Researcher: The target is zinc finger SWIM domain-containing protein 7 from Amphipoda, possibly just one domain of it: MQWMQAGTELIREAGSQYLSSGELSHDVLCCLNAVFGKSLMPALQLIDEKKVTRVTSPSGRWVFRVSGSSGVPYICLPGSAYCQCPAYKYTVVLKREAIMCKHVLAARLASEMNEVEVKEVSDLDLVDIIAGMD

The starting design is a 73-residue minibinder: MRELVEEYMRRIERLYDKYGMDFAELIRLALSTLRSAARRIAERFGEDAANEFRMIFGEGFAELLMRVAERRQ

Predicted structure:
Amino acid sequence: MQWMQAGTELIREAGSQYLSSGELSHDVLCCLNAVFGKSLMPALQLIDEKKVTRVTSPSGRWVFRVSGSSGVPYICLPGSAYCQCPAYKYTVVLKREAIMCKHVLAARLASEMNEVEVKEVSDLDLVDIIAGMD
Amino acid sequence: MRELVEEYMRRIERLYDKYGMDFAELIRLALSTLRSAARRIAERFGEDAANEFRMIFGEGFAELLMRVAERRQ
């Protein structure tokens, strides 16, 4: 998916500028908004509220855990657009109206901005988290 | 203002094609162009005009990215 690659590179450039300057410029925000649409503002809010956690284990494996407004955590996989949330299945997969849901966008953008929370769990706990995803 | 943004998109696409850029290079060129142009517009016409330009530029750039991404298939 070349459009997904283009979106991923925009996120990387946004993160690079954030790390350099300490903020997302209005220029970058307008470009992100045009590419990601309705997902952007909720994703930024999740980042601001520190709702994005990298859950890692001693094996070096990890997932993102993103807590929505209801407090329900959704698991997002690194390296893909997969998310446990209903919007991934409906909007991204079935309707193809968005590149990624707000949770994946938040996770990827927070990761590039170095704004993720980190939690270590046991290897068994991580396996249980992944096994519960379907 | 749309006409101005369309001219910028034509210039950016022309450079993209001429130099065989990848997505990262295209994005950096577009953001650098936007920063310069928006600053000049803000200096001459105020920040409200610059913000309008940024929004229209973002939309034009998203369309350019989509067009370029489809061409690379």

What is the site like?

Modeller: It is almost entirely helical. One target stretch includes Q2, W3, A6, E9, L10 and E13; another includes H26, D27, V28, C30, C31 and A34. The binder lays helices 2 and 3 against them. All structures and binding changes here are computed predictions, not measurements.

Researcher: Does F61M+A69S improve binding?

Modeller: No, predicted binding is about the same. In helix 3, binder F61 only grazes target C31, whereas methionine packs against L10 and C31. Serine keeps alanine's contacts with target Q2 and W3. The added packing brings no net gain, so the start remains the running best.

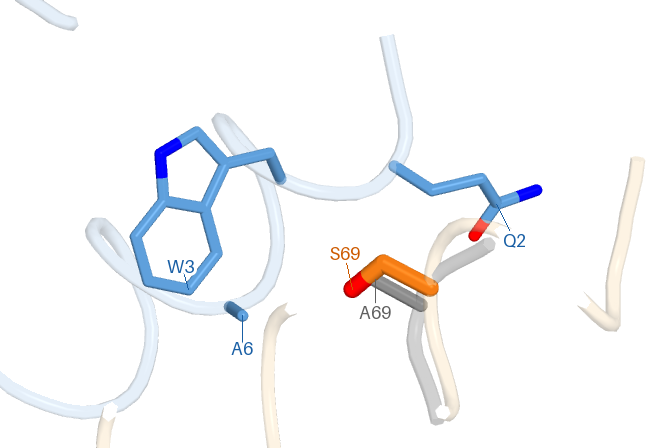
A69S beside target Q2, W3 and A6, with the old side chain gray, the new one orange and target residues blue. In every panel, a dashed line is a polar contact in that particular model; the text follows the consensus of the predictions, so the two can differ.

Researcher: Against the running best, does A24T+L31P bind better?

Modeller: No, predicted binding declines. In helix 2, binder A24 brushes target E9, while L31 rests on target V28 and C31. The mutant cannot be placed reliably. Proline probably disrupts the helix and its hydrophobic packing, though the substitutions are not separated.

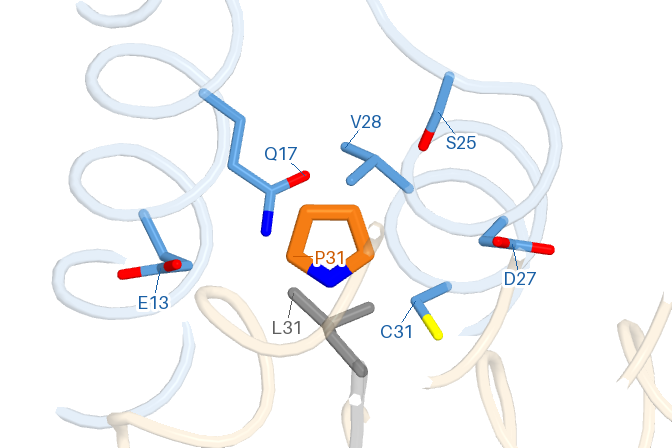
L31P overlaid on the earlier design's pose, near target E13, D27, V28 and C31.

Researcher: Up, down or flat after L34S?

Modeller: Down, in the prediction. Binder L34, in helix 2, lies against target D27; with serine, no dependable pose emerges. A small polar side chain probably cannot replace leucine's bulk.

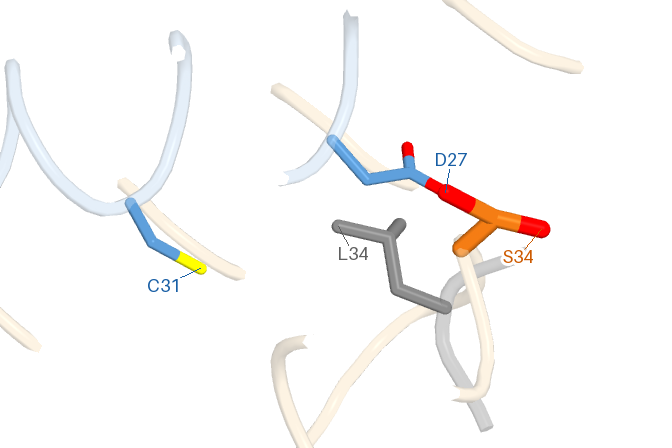
L34S beside target D27 and C31.

Researcher: Should I prioritize A38I+R54Q?

Modeller: No, expected binding falls. Binder A38, in helix 2, scarcely reaches target D27. Binder R54, in helix 3, forms a salt bridge with that aspartate and contacts target H26 and C30. The mutant's placement is uncertain, but glutamine lacks the bridging charge, and isoleucine may crowd the area.

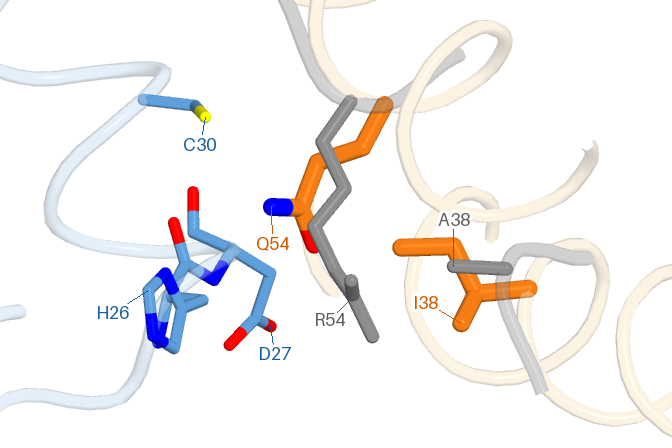
R54Q and A38I near target H26, D27 and C30.

Researcher: Is G58A favourable for binding?

Modeller: Yes, the predicted gain is large. Binder G58, in helix 3, only skims target C30, C31 and A34, whereas alanine packs against both cysteines. Its methyl group plausibly fills a small gap while steadying the helix. This mutant becomes the running best.

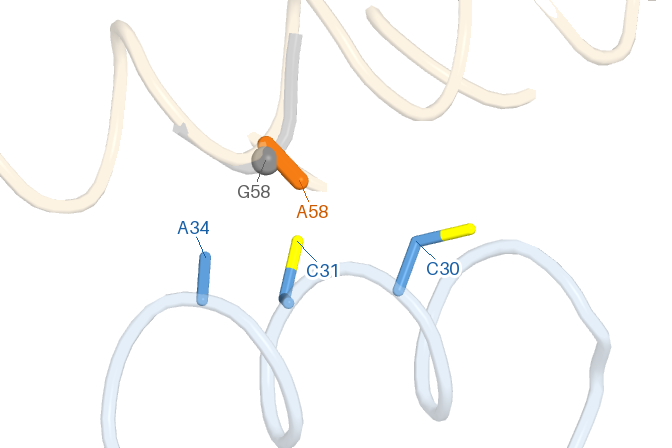
G58A beside target C30, C31 and A34.

Researcher: Report the expected outcome of L34S on this new running best.

Modeller: Binding is likely much impaired. Serine trades leucine's packing against target D27 for a hydrogen bond, and binder L31 now contacts D27 too. Apparently neither compensates, perhaps because water already offers an aspartate good hydrogen bonds.

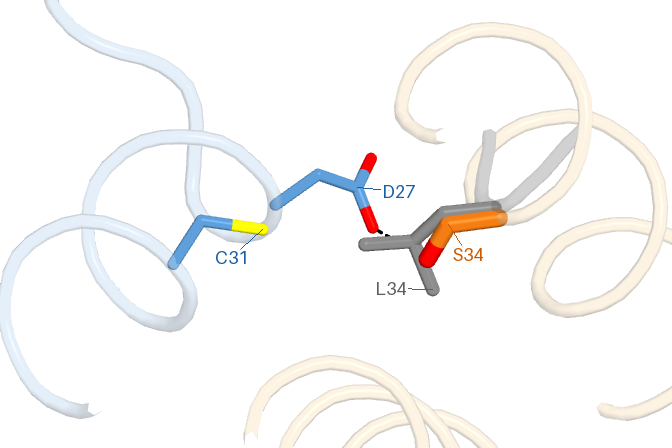
L34S with target D27 and C31.

Researcher: Is M9I+L34S an improvement?

Modeller: No, a large predicted regression. Binder position 9, in helix 1, has no persistent target contact with either side chain. S34 again replaces packing with a hydrogen bond to target D27, and that substitution alone could account for the decline.

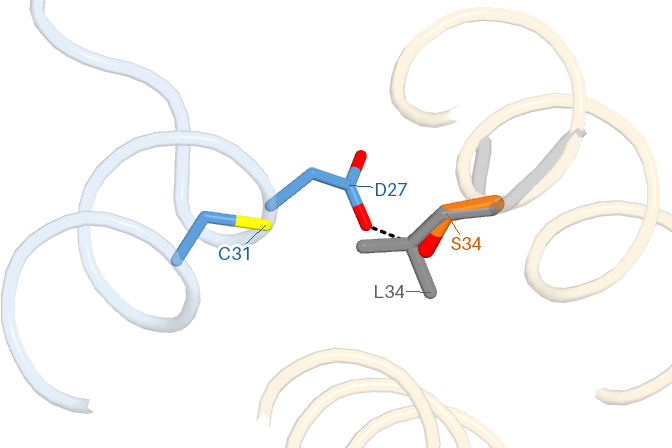
L34S near target D27 and C31.

Researcher: Does F61L+R72L bind better than the running best?

Modeller: No, modelled binding is on a par. Binder L61 grazes target C31, as phenylalanine does. Near the end of helix 3, L72 packs against target Q2, which arginine hardly reaches in the running best, but this brings no evident benefit.

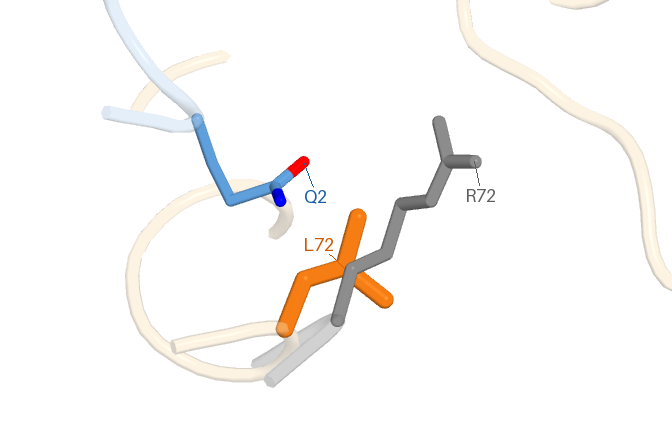
R72L beside target Q2.

Researcher: Is binding up, down or flat with A24F+R54W?

Modeller: Predicted to be sharply down. Binder A24 lightly touches target E9, and R54 pairs with target D27 while contacting H26 and C30. The mutant has no trustworthy pose. Tryptophan cannot keep the salt bridge, and either aromatic ring might be too bulky.

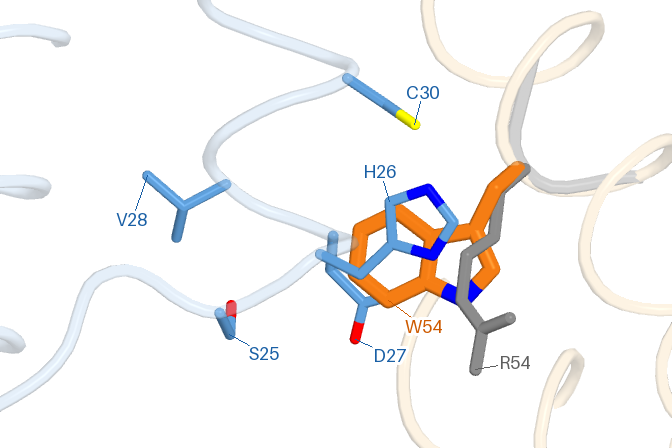
R54W overlaid on the earlier design's pose, near target H26, D27 and C30.

Researcher: Does L15E+G60A deserve priority?

Modeller: Yes, predicted binding rises greatly. Neither binder position holds a steady target contact before or after, so contacts do not explain it. Alanine might stabilize helix 3, and glutamate might suit helix 1, but neither can be credited alone. Both join G58A in the running best.

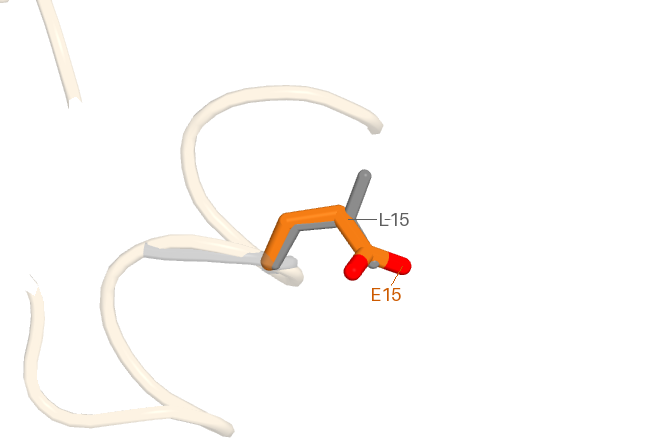
L15E, with no target residue close enough to be drawn.

Researcher: Is F23S+A69Y a favourable change?

Modeller: No, it is computed to be strongly unfavourable. Binder F23, in helix 2, covers target Q2, Q5, A6 and E9; serine merely brushes E9. Binder A69 contacts target Q2 and W3, whereas tyrosine meets Q2, Q5 and A6. Binder L65 also loses target W3. Both removing the phenyl ring and disturbing the packing around W3 could contribute.

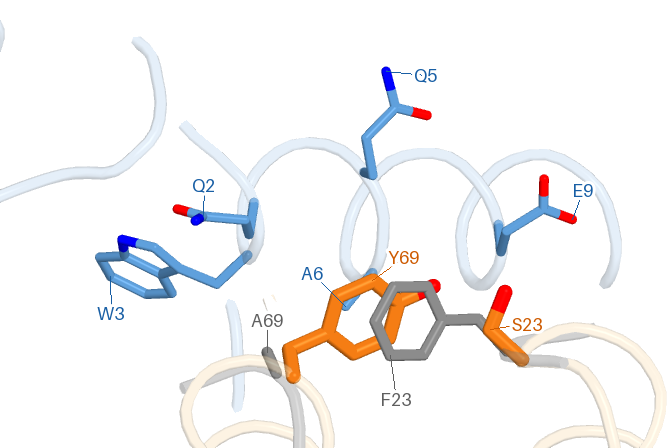
A69Y and F23S beside target Q2, W3, Q5, A6 and E9.

Researcher: Give the expected outcome of L34G+A69K.

Modeller: Binding is likely far weaker. Binder L34 packs against target D27, and A69 against target Q2 and W3, but the mutant's contacts cannot be assigned with confidence. Glycine removes leucine's bulk and may loosen helix 2; a long, charged lysine may also fit poorly.

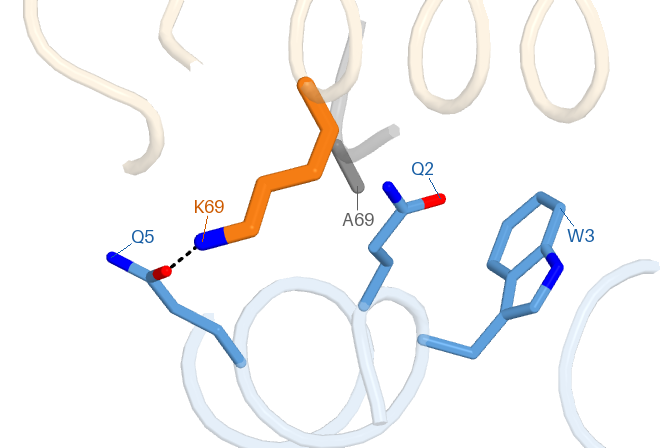
A69K near target Q2, W3 and Q5.

Researcher: Does A58G+M66R represent an improvement?

Modeller: No, predicted binding is neither better nor worse. Glycine gives up close packing against target C30 and C31, while binder R66, in helix 3, keeps methionine's contact with target W3. Given the earlier gain from G58A, the contacts leave this unexplained. Arginine against the aromatic ring might compensate, or binder A60 might make glycine more tolerable. The running best stays.

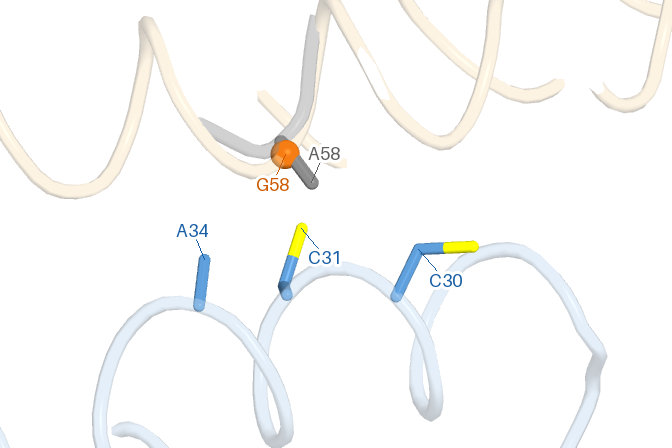
A58G beside target C30, C31 and A34.

Researcher: Compared with the running best, is binding improved by E59A+A62S?

Modeller: No, it is predicted to be level. In binder helix 3, position 59 still skims target A34 and position 62 still rests against it. This patch seems to tolerate losing a charge and gaining a hydroxyl. Neither substitution is kept.

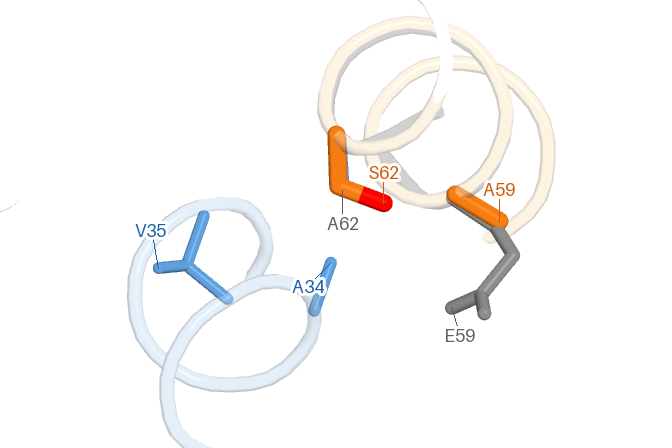
A62S and E59A near target A34 and V35.

Researcher: Up, down or flat for N51D?

Modeller: Flat, as modelled. Binder N51, in helix 3, packs against target H26 and hydrogen-bonds to it; aspartate makes only glancing contact. Elsewhere, binder Q73 picks up target Q2. The hydrogen bond appears dispensable, though the running best keeps N51.

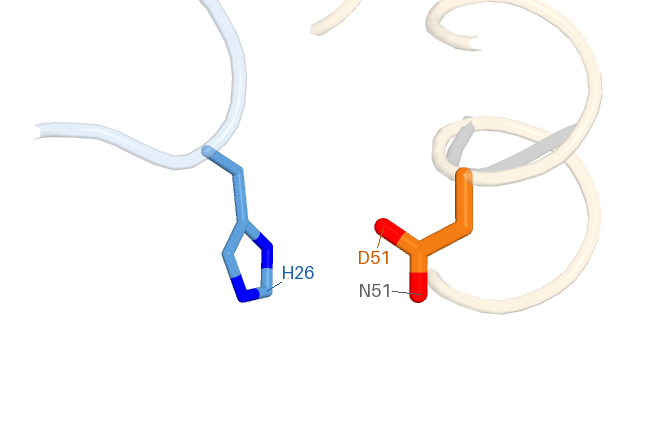
N51D beside target H26.

Researcher: Should L34S+A58G be a priority to make?

Modeller: No, expected binding falls steeply. Binder S34 both touches and hydrogen-bonds to target D27, while G58 loses the snug fit against target C30 and C31. Even a new salt bridge from binder R28 to target E13 does not rescue it. L34S is the likelier cause, since it is harmful alone.

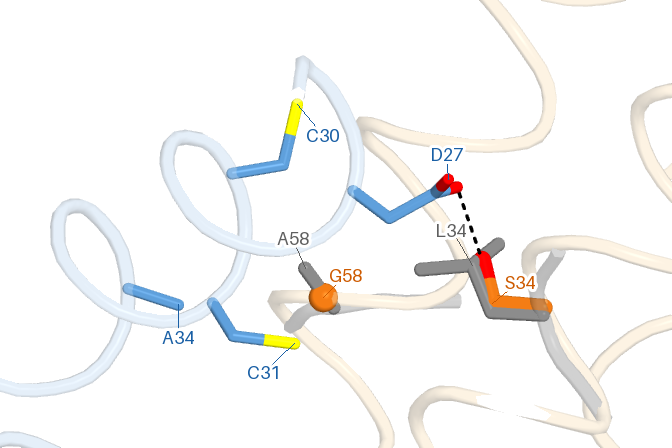
A58G and L34S with target D27, C30, C31 and A34.

Researcher: Would R54E+L65R favour binding?

Modeller: No, the prediction is very unfavourable. Binder R54 pairs with target D27, and L65, in helix 3, sits against target W3 and A6. No reliable pose results. Glutamate probably repels D27, and arginine may put charge into a nonpolar contact; their shares are unknown.

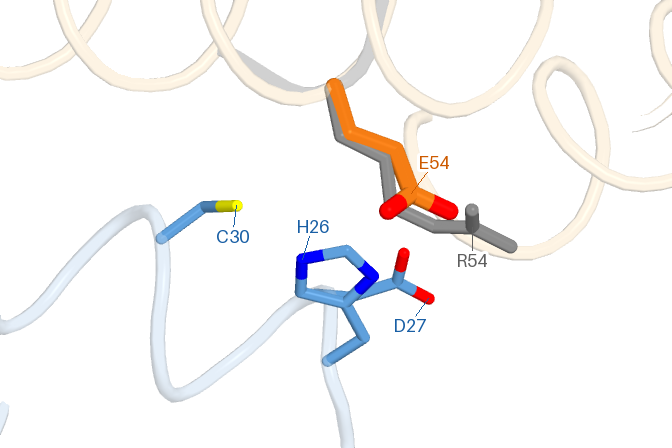
R54E overlaid on the earlier design's pose, near target H26, D27 and C30.

Researcher: Report the expected outcome of L31F+L65I.

Modeller: Binding is likely impaired. Binder L31 contacts target V28, and phenylalanine additionally reaches L10, E13 and C31. At binder position 65, isoleucine retains target A6 but loses W3. That loss may outweigh the wider contact, or the ring may crowd the interface.

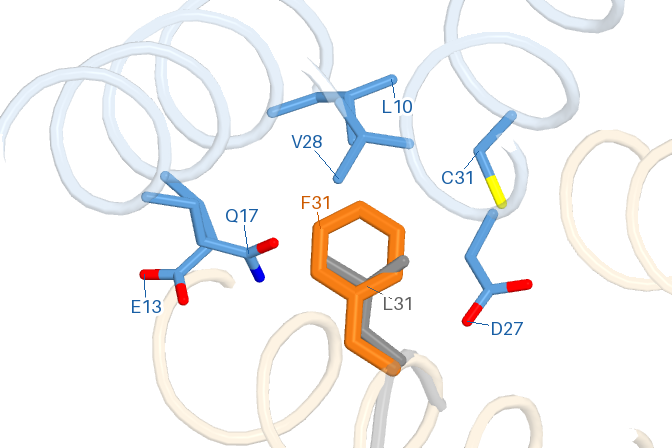
L31F among target L10, E13, V28 and C31.

Researcher: Which design is best overall?

Modeller: The one carrying L15E+G58A+G60A, predicted to bind far better than the start, with a confidently modelled interface: MRELVEEYMRRIEREYDKYGMDFAELIRLALSTLRSAARRIAERFGEDAANEFRMIFAEAFAELLMRVAERRQ

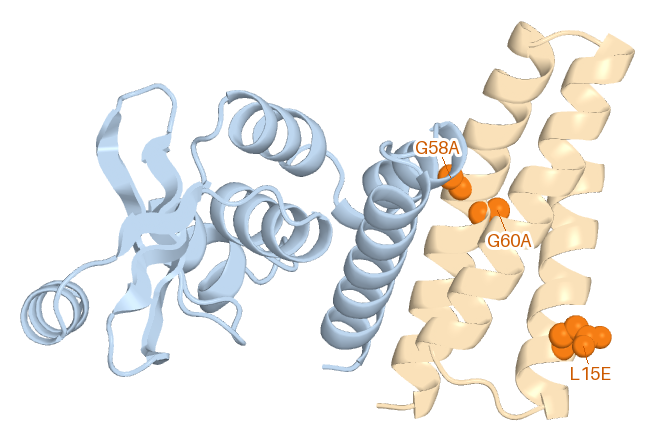
The final complex, with the target pale blue, the binder pale orange and side chains that differ from the start as orange spheres.

Researcher: What does this target want from a binder?

Modeller: The predictions favour hydrophobic side chains along binder helix 2: F23 against target Q2, Q5, A6 and E9, I27 against target E9, L10 and E13, L31 against target V28, and, most clearly, L34 against target D27. Binder I27 is supported by its contacts alone.

On binder helix 3, they favour positively charged R54 opposite target D27, alanine at 58 against the target cysteines, and L65 with a small residue at 69 around target W3. The evidence for 23, 31, 54, 65 and 69 comes only from paired substitutions. Away from the contacts, binder E15 and A60 are favoured together, while interface positions 51, 59, 61, 62, 66 and 72 appear more tolerant.

They argue against shrinking binder L34 or F23, putting proline in helix 2, removing the positive charge at 54, or sacrificing packing against target W3 for contacts elsewhere.